# Nanobody variants against an archaeal ChsH2 zinc ribbon protein

The target is an archaeal ChsH2 rubredoxin-like zinc ribbon domain-containing protein, possibly a single domain of it.

Target sequence: MRIGISGDKKWKKIIGSLCPSCGKVIVPPRAICGRCHTRMDERVTVSNRGTVNCFVVSPPVKKGEYNVLGMDPVEMGMAEEGEVLIPVYVQFDGSYSNVATTLENVDPKDVYIGMRVQAVWKEETEGALSDLEAVEPIKD

Starting nanobody, numbered sequentially along the chain: EVQLVESGGGLVQAGGSLRLSCAASGSTFNTYRMGWYRQAPGKQRVVVASIQSNGTPIYSNSVKGRFTISRDNAKNTVYLQMNSLKPEDTAVYYCWLRTKSGRDYWGQGTQVTVSS

Modelled complex:
């Protein structure tokens, strides 16, 4: 049974931990700043928009076979058989760190490092980073 | 090298406002992020707000909704509008600049005192 939390727009935010010492925002949130070893108790919102820093275009996935990333995404429920995936590292504006996700709504031939993207959210959200379904190119 | 000059600090009553300014000079073309830290007596220096060169701000939760950071790229100047000030905001406020290569520069600090 799906209960209607998908319309709760306050949950569609990228949340990171703010290091009070060095000012970095780490996404997803973590307890300790890896550089400063300072406890990061404070959560802050960063932009829904970001930049692709790294990507791979996978061959069409096959059930029971490891993909180029060493995973079987069909067996793990992450992709349909025959689907081409574009795993990306995205740095959302305001954050120091990269978020691993997938890039959608783009021809794989048009993907490049530096591409501007925006968050795509799951219809049912839990108020967590797992609510991020993918990213897509910013149009306009 | 980069030099940072803060201004706008002072004494204000609780509920009042102040506007801090920080002008950057020198080799500023490589600027990535500017912002403000503060250090209260007996406390460590902590970030208050910062703004990326593309205009994206980050606020600590202690000031979100009361303080606004903004940037004038033509003047290489960052501003902190501080509204609804509380005694807890009393601190030395330091301007800060981080370059794209990760190097930090600091101002000399400006005192903000909020009396009850």
């Amino acid at each position: 049974m799906r209960i209607g939390i998908s319309g709760d727009k306050k949950w569609k935010k990228i949340i990171g931990s703010l290091c009070p010492s060095c000012g970095k925002v780490i996404v997803p949130p973590r307890a300790i700043c890896g550089r400063c070893h300072t406890r990061m108790d404070e959560r802050v919102t960063v932009s829904n928009r970001g930049t692709v820093n790294c990507f791979v275009v996978s061959p069409p996935v096959k059930k029971g076979e490891y993909n180029v990333l060493g995973m079987d995404p069909v067996e793990m429920g992450m992709a349909e058989e025959g689907e081409v995936l574009i795993p990306v590292y995205v740095q959302f504006d305001g954050s120091y760190s990269n978020v691993a996700t997938t890039l959608e709504n783009v021809d794989p031939k048009d993907v490049y490092i530096g591409m501007r993207v925006q968050a795509v959210w799951k219809e049912e959200t839990e108020g967590a980073l797992s609510d991020l379904e993918a990213v897509e190119p910013i149009k306009d | 090298e980069v030099q940072l000059v803060e201004s706008g600090g002072g004494l204000v009553q609780a509920g009042g406002s102040l506007r801090l300014s920080c002008a950057a000079s020198g080799s500023t073309f490589n600027t990535y992020r500017m912002g403000w830290y503060r250090q209260a007596p007996g406390k460590q220096r902590v970030v208050v707000a910062s703004i990326q060169s593309n205009g994206t701000p980050i606020y600590s939760n202690s000031v979100k909704g009361r303080f606004t950071i903004s940037r004038d790229n033509a003047k290489n100047t960052v501003y902190l509008q501080m509204n609804s000030l509380k005694p807890e905001d009393t601190a030395v406020y330091y301007c800060w600049l981080r370059t794209k290569s990760g190097r930090d520069y600091w101002g000399q600090g400006t005192q903000v005192t909020v009396s009850s």

Nothing here is measured in a lab: the structures are predicted, and each effect is judged by how a computer model scores the interface.

## 1. What does Y32->S do in the binder's CDR1?

Predicted binding is far weaker than for the starting design, which remains the incumbent, or best design so far. Y32 only grazes the target's Q91 and S95, yet with serine the model cannot place the nanobody reliably. Such slight contacts do not explain the loss, though the ring may help hold CDR1 in shape.

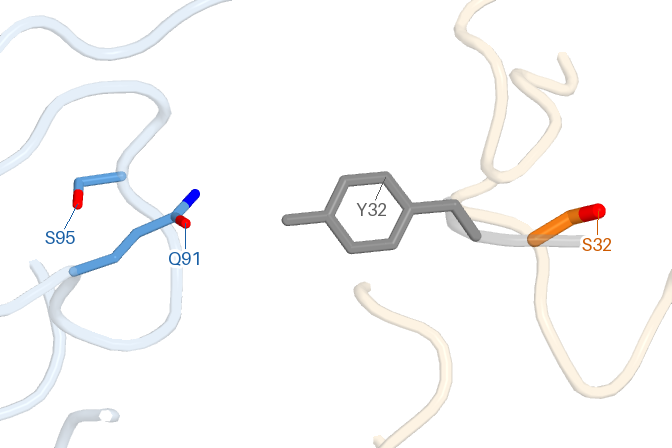
Y32->S laid onto the earlier pose near target Q91 and S95, with the old side chain gray, the new one orange and target residues blue. Here and below, any dashes link polar atoms that lie close in one sampled model; the text goes by what most predictions agree on, which may be fewer bonds.

## 2. How does Q52->Y in CDR2 fare?

The modelled interface deteriorates sharply, and the mutation is dropped. The binder's Q52 hydrogen-bonds to the backbone of G94, in a target loop. The tyrosine variant has no trustworthy binding position, so its contacts are unknown. A large, rigid ring probably fits poorly where a slimmer amide meets the backbone.

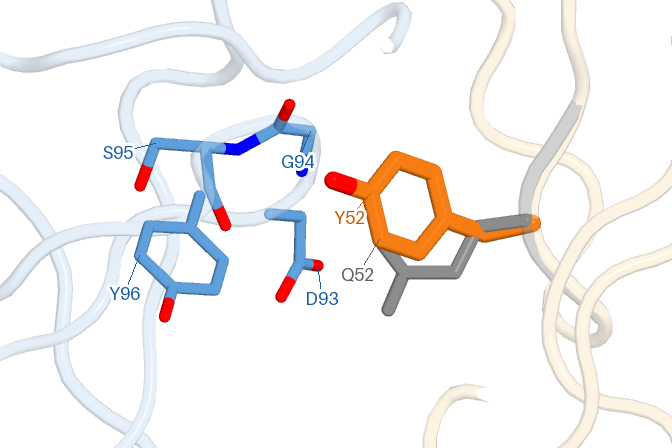
Q52->Y laid onto the earlier pose, beside target D93, G94, S95 and Y96.

## 3. What follows from R33->S in CDR1?

Computed binding is about the same, so the incumbent stays. The binder's R33 just brushes target G94, and serine makes no lasting contact. Elsewhere, binder N54 loses its hydrogen bond to target D93, and binder I58 loses contact with target V46. Neither these contacts nor the arginine appears essential.

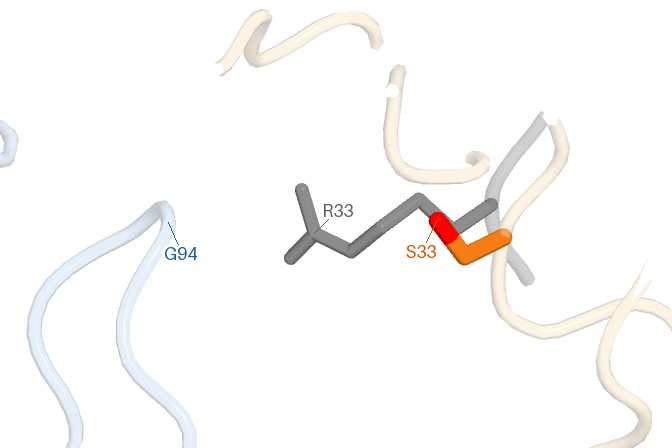
R33->S shown with target G94.

## 4. What is the effect of N54->H in CDR2?

This variant is far inferior by the score and is set aside. The binder's N54 hydrogen-bonds to target D93, while with histidine the arrangement of the complex becomes uncertain. Because the previous variant loses that bond at no evident cost, the ring's bulk or its effect on loop shape may matter more than the bond itself.

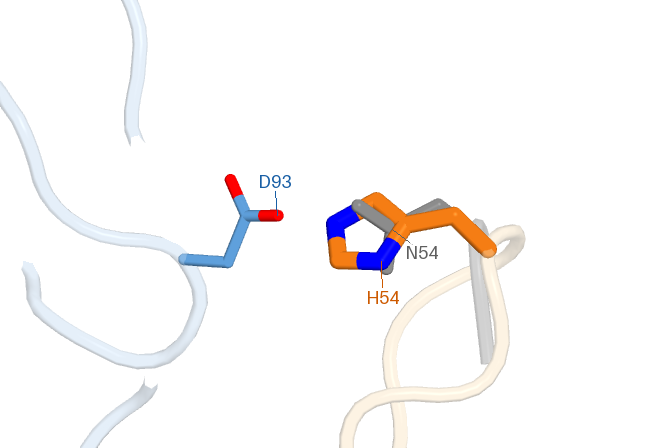
N54->H laid onto the earlier pose, next to target D93.

## 5. What happens with R98->D in CDR3?

Computed binding goes up by a large margin, and this variant becomes the incumbent. The binder's R98 lies at the fringe of target C22 and K24, and aspartate keeps only a light touch on K24. Swapping a positive charge for a negative one near a lysine plausibly relieves repulsion, although no salt bridge appears.

The binder's framework also gains contacts: Y37 settles against target S21, and S60 hydrogen-bonds to target E42. Part of the benefit may therefore come from better seating of the whole nanobody.

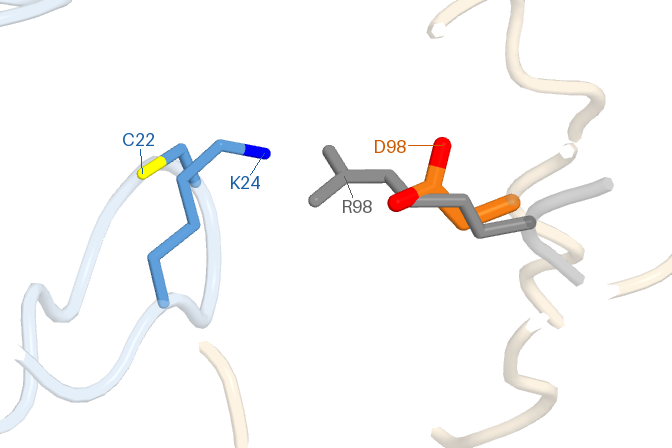
R98->D shown with target C22 and K24.

## 6. With D98 in place, what does T56->Y do in CDR2?

Predicted binding is stronger, and Y56 joins D98 in a new incumbent. Threonine rests only against target D93. Tyrosine lies against target V46, S47, D93 and G94 and hydrogen-bonds to the backbone of T45 and S47. Its broad ring and polar tip seem well suited to bridging these two stretches of the target.

Elsewhere, binder Q52 gains contact with target D93, while binder N61 no longer nestles against target E42.

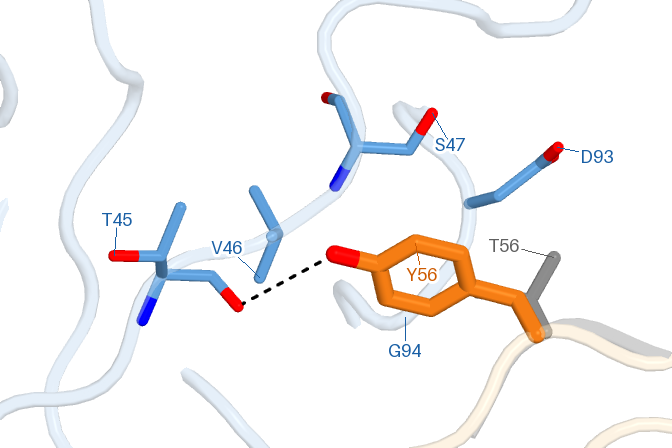
T56->Y among target T45, V46, S47, D93 and G94.

## 7. How does R33->Q compare with the incumbent?

The two are about level by the score, and R33 is retained. In the incumbent, binder R33 hydrogen-bonds to the backbone of target G23 but brings its positive charge close to target K24. Glutamine keeps the bond without the charge, and binder D98 now forms a salt bridge with K24.

Binder W96 also meets target G23, and binder Q52 shifts its packing from target D93 to G94. The chemistry looks favorable, so the contacts do not explain the lack of a gain.

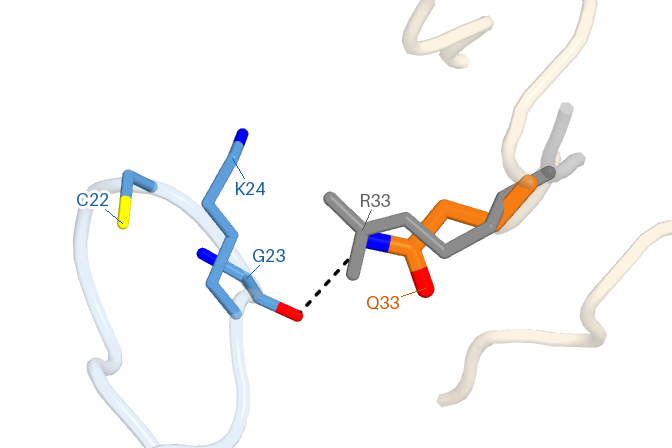
R33->Q beside target C22, G23 and K24.

## 8. What does Y56->S do to the interface?

The modelled interface deteriorates greatly, so the incumbent keeps its tyrosine. Serine touches and hydrogen-bonds to target D93, but the contacts from position 56 to target T45, V46, S47 and G94 disappear. Binder I58 picks up target V46, evidently without making up the difference. Serine offers a hydroxyl, as tyrosine does, but probably lacks the reach and surface needed here.

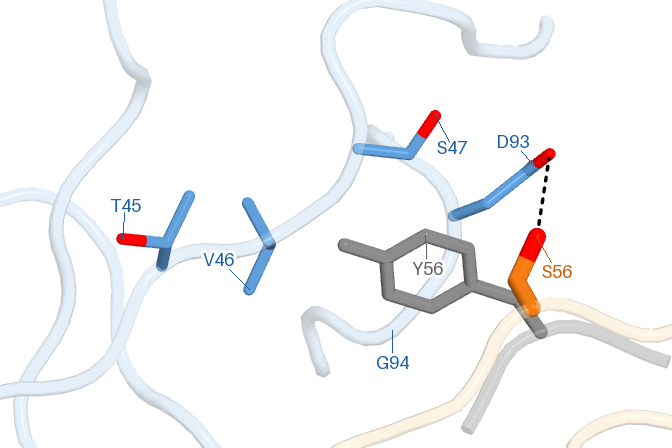
Y56->S with target T45, V46, S47, D93 and G94.

## 9. And what about Y56->Q?

This mutation is expected to reduce affinity substantially and is not kept. Glutamine is longer than serine and can form hydrogen bonds, yet it only leans against target D93. The tyrosine's bonds to the backbone of target T45 and S47 are gone, along with its wider packing. A flexible polar chain appears to be a poor substitute for the ring.

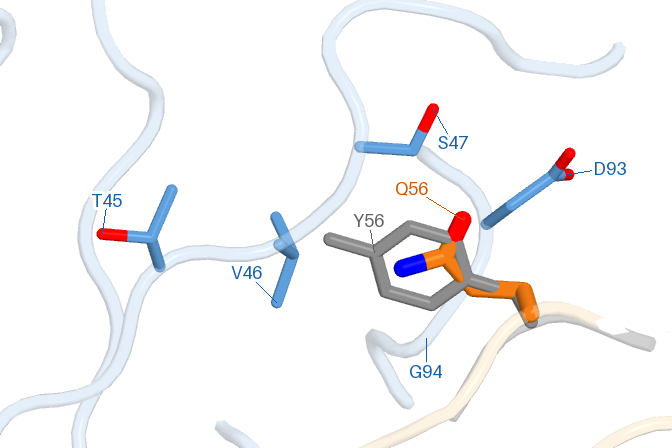
Y56->Q near target T45, V46, S47, D93 and G94.

## 10. Where does Y56->L leave the design?

Computed binding goes down steeply, and the incumbent stands. Leucine contacts only target D93, and its side chain cannot hydrogen-bond. Its CDR2 neighbors lose contacts too: Q52 its packing with target D93, N54 its bond to D93, and I58 its packing with target G94. Hydrophobic bulk alone does not seem enough at this position.

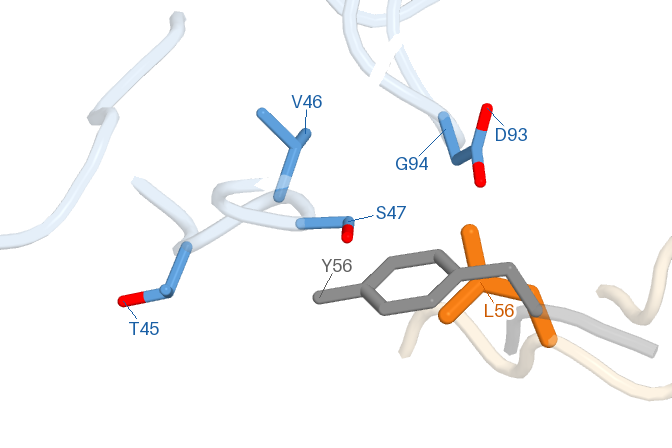
Y56->L set against target T45, V46, S47, D93 and G94.

## 11. What comes of Y56->N?

Predicted binding is much weaker, so Y56 stays. Asparagine also reaches only target D93. Binder I58 gains target V46, but binder Q52 loses its packing with D93, and binder R33 is no longer bonded to target G23 or close to K24.

Threonine, serine, glutamine, leucine and asparagine at position 56 all fail to span the target from D93 to T45 and S47. That shared shortfall is the likeliest reason tyrosine outscores them.

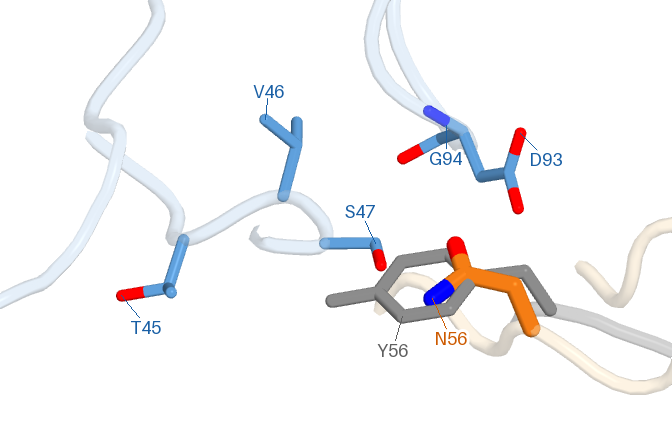
Y56->N alongside target T45, V46, S47, D93 and G94.

## 12. How does the design respond to Q52->R?

The variant is far inferior by the score and is discarded. In the incumbent, binder Q52 sits against target D93 and hydrogen-bonds to the backbone of G94. Arginine only skims both and forms no salt bridge with the aspartate. Together with the earlier tyrosine variant, this suggests a site that suits glutamine's size and bonding geometry better than a larger side chain, even one of complementary charge.

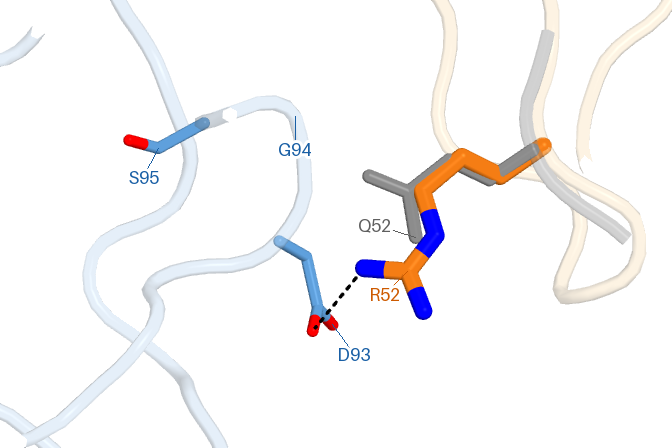
Q52->R next to target D93, G94 and S95.

## 13. What does I58->L change in CDR2?

Computed binding goes down, and isoleucine is kept. The binder's I58 fits against target V25, V44 and G94, a largely nonpolar patch. Leucine holds on to V25 and G94 but loses V44, and added contacts between binder N61 and target E42 do not compensate. The two side chains are the same size, so the position of the branch probably decides the fit.

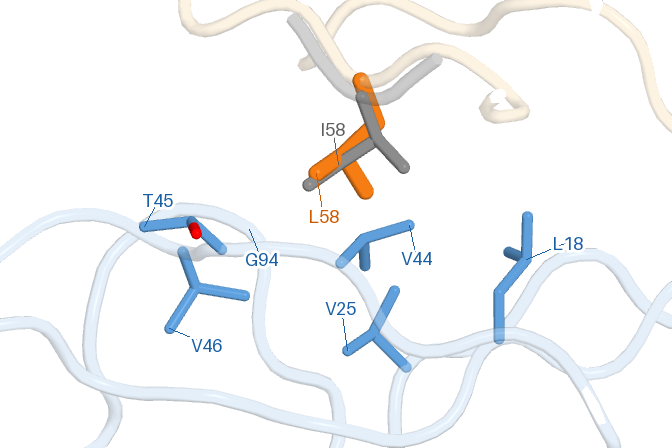
I58->L among target L18, V25, V44, T45, V46 and G94.

## 14. What is the result of R33->L?

Predicted binding is essentially unchanged, and the incumbent remains. Leucine has no persistent target contact, so both the bond to the backbone of target G23 and the like charge near K24 go. Binder D98 forms a salt bridge with K24, and binder Y32 bonds to the backbone of target S95, while binder Y56 loses its bond to target T45.

These changes may offset one another. With serine, glutamine and leucine all tolerated, position 33 appears permissive.

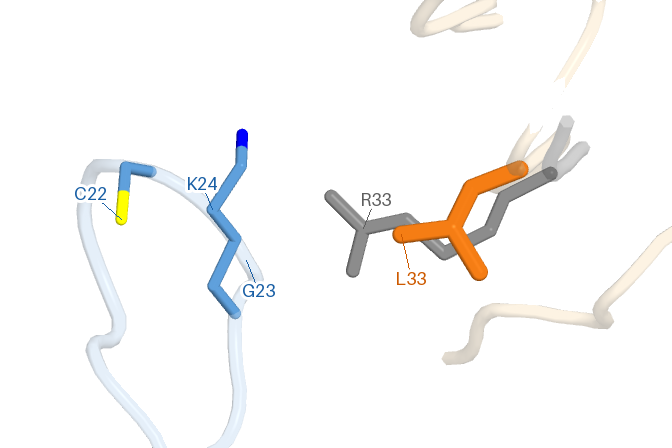
R33->L beside target C22, G23 and K24.

## 15. What does G102->Y do in CDR3?

The modelled interface neither improves nor deteriorates appreciably, and glycine stays. Neither residue keeps a contact with the target, although binder Y37 loses its packing against target S21. An added aromatic ring presumably offers little when it has no target surface to meet.

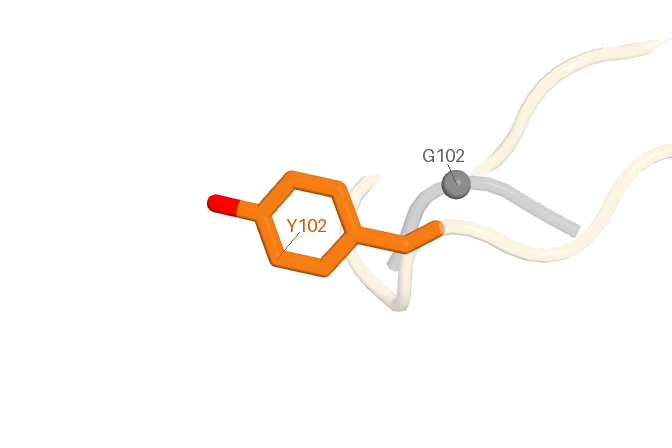
G102->Y, with no target residue close enough to be drawn.

## Which design comes out on top?

The best design carries R98->D and T56->Y. Its predicted binding is far stronger than that of the starting nanobody, and its interface is modelled with confidence.

Final sequence: EVQLVESGGGLVQAGGSLRLSCAASGSTFNTYRMGWYRQAPGKQRVVVASIQSNGYPIYSNSVKGRFTISRDNAKNTVYLQMNSLKPEDTAVYYCWLDTKSGRDYWGQGTQVTVSS

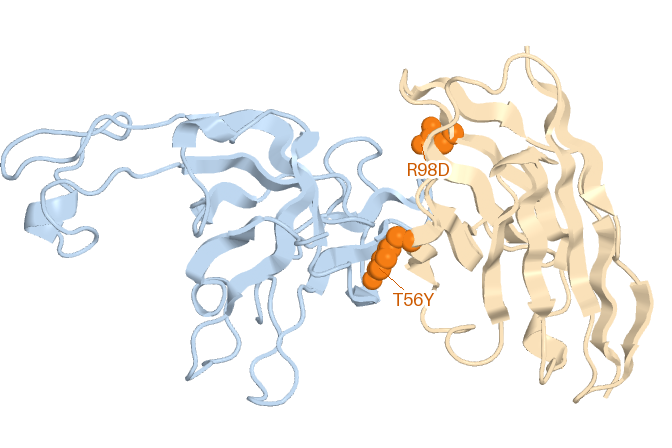
The whole final complex, with the target pale blue, the binder pale orange and the side chains that differ from the start as orange spheres.

## What does this target want from a binder?

The predictions favor an interface carried by CDR2 and the framework. In CDR2, they favor tyrosine at 56, long and broad enough to link the target's T45 to S47 stretch with D93 and G94. They also favor glutamine at 52 against the G94 backbone, asparagine at 54 beside D93, and isoleucine at 58 on V25, V44 and G94. In CDR3, aspartate is preferred to arginine at 98, near the target's K24.

In the modelled framework, binder Y37 bonds to the backbone of target S21, C22 and G23. Binder V46 and V47 cover target P20, with V47 also meeting L18 and G23. Binder S60 bonds to target E42, and N61 to E42 and R43. No variant alters these positions, so their side-chain preferences are untested.

The predictions argue against smaller, nonaromatic residues at 56, bulkier ones at 52 and 54, leucine at 58, and serine in place of Y32. The substitutions tried at 33 and 102 make little computed difference.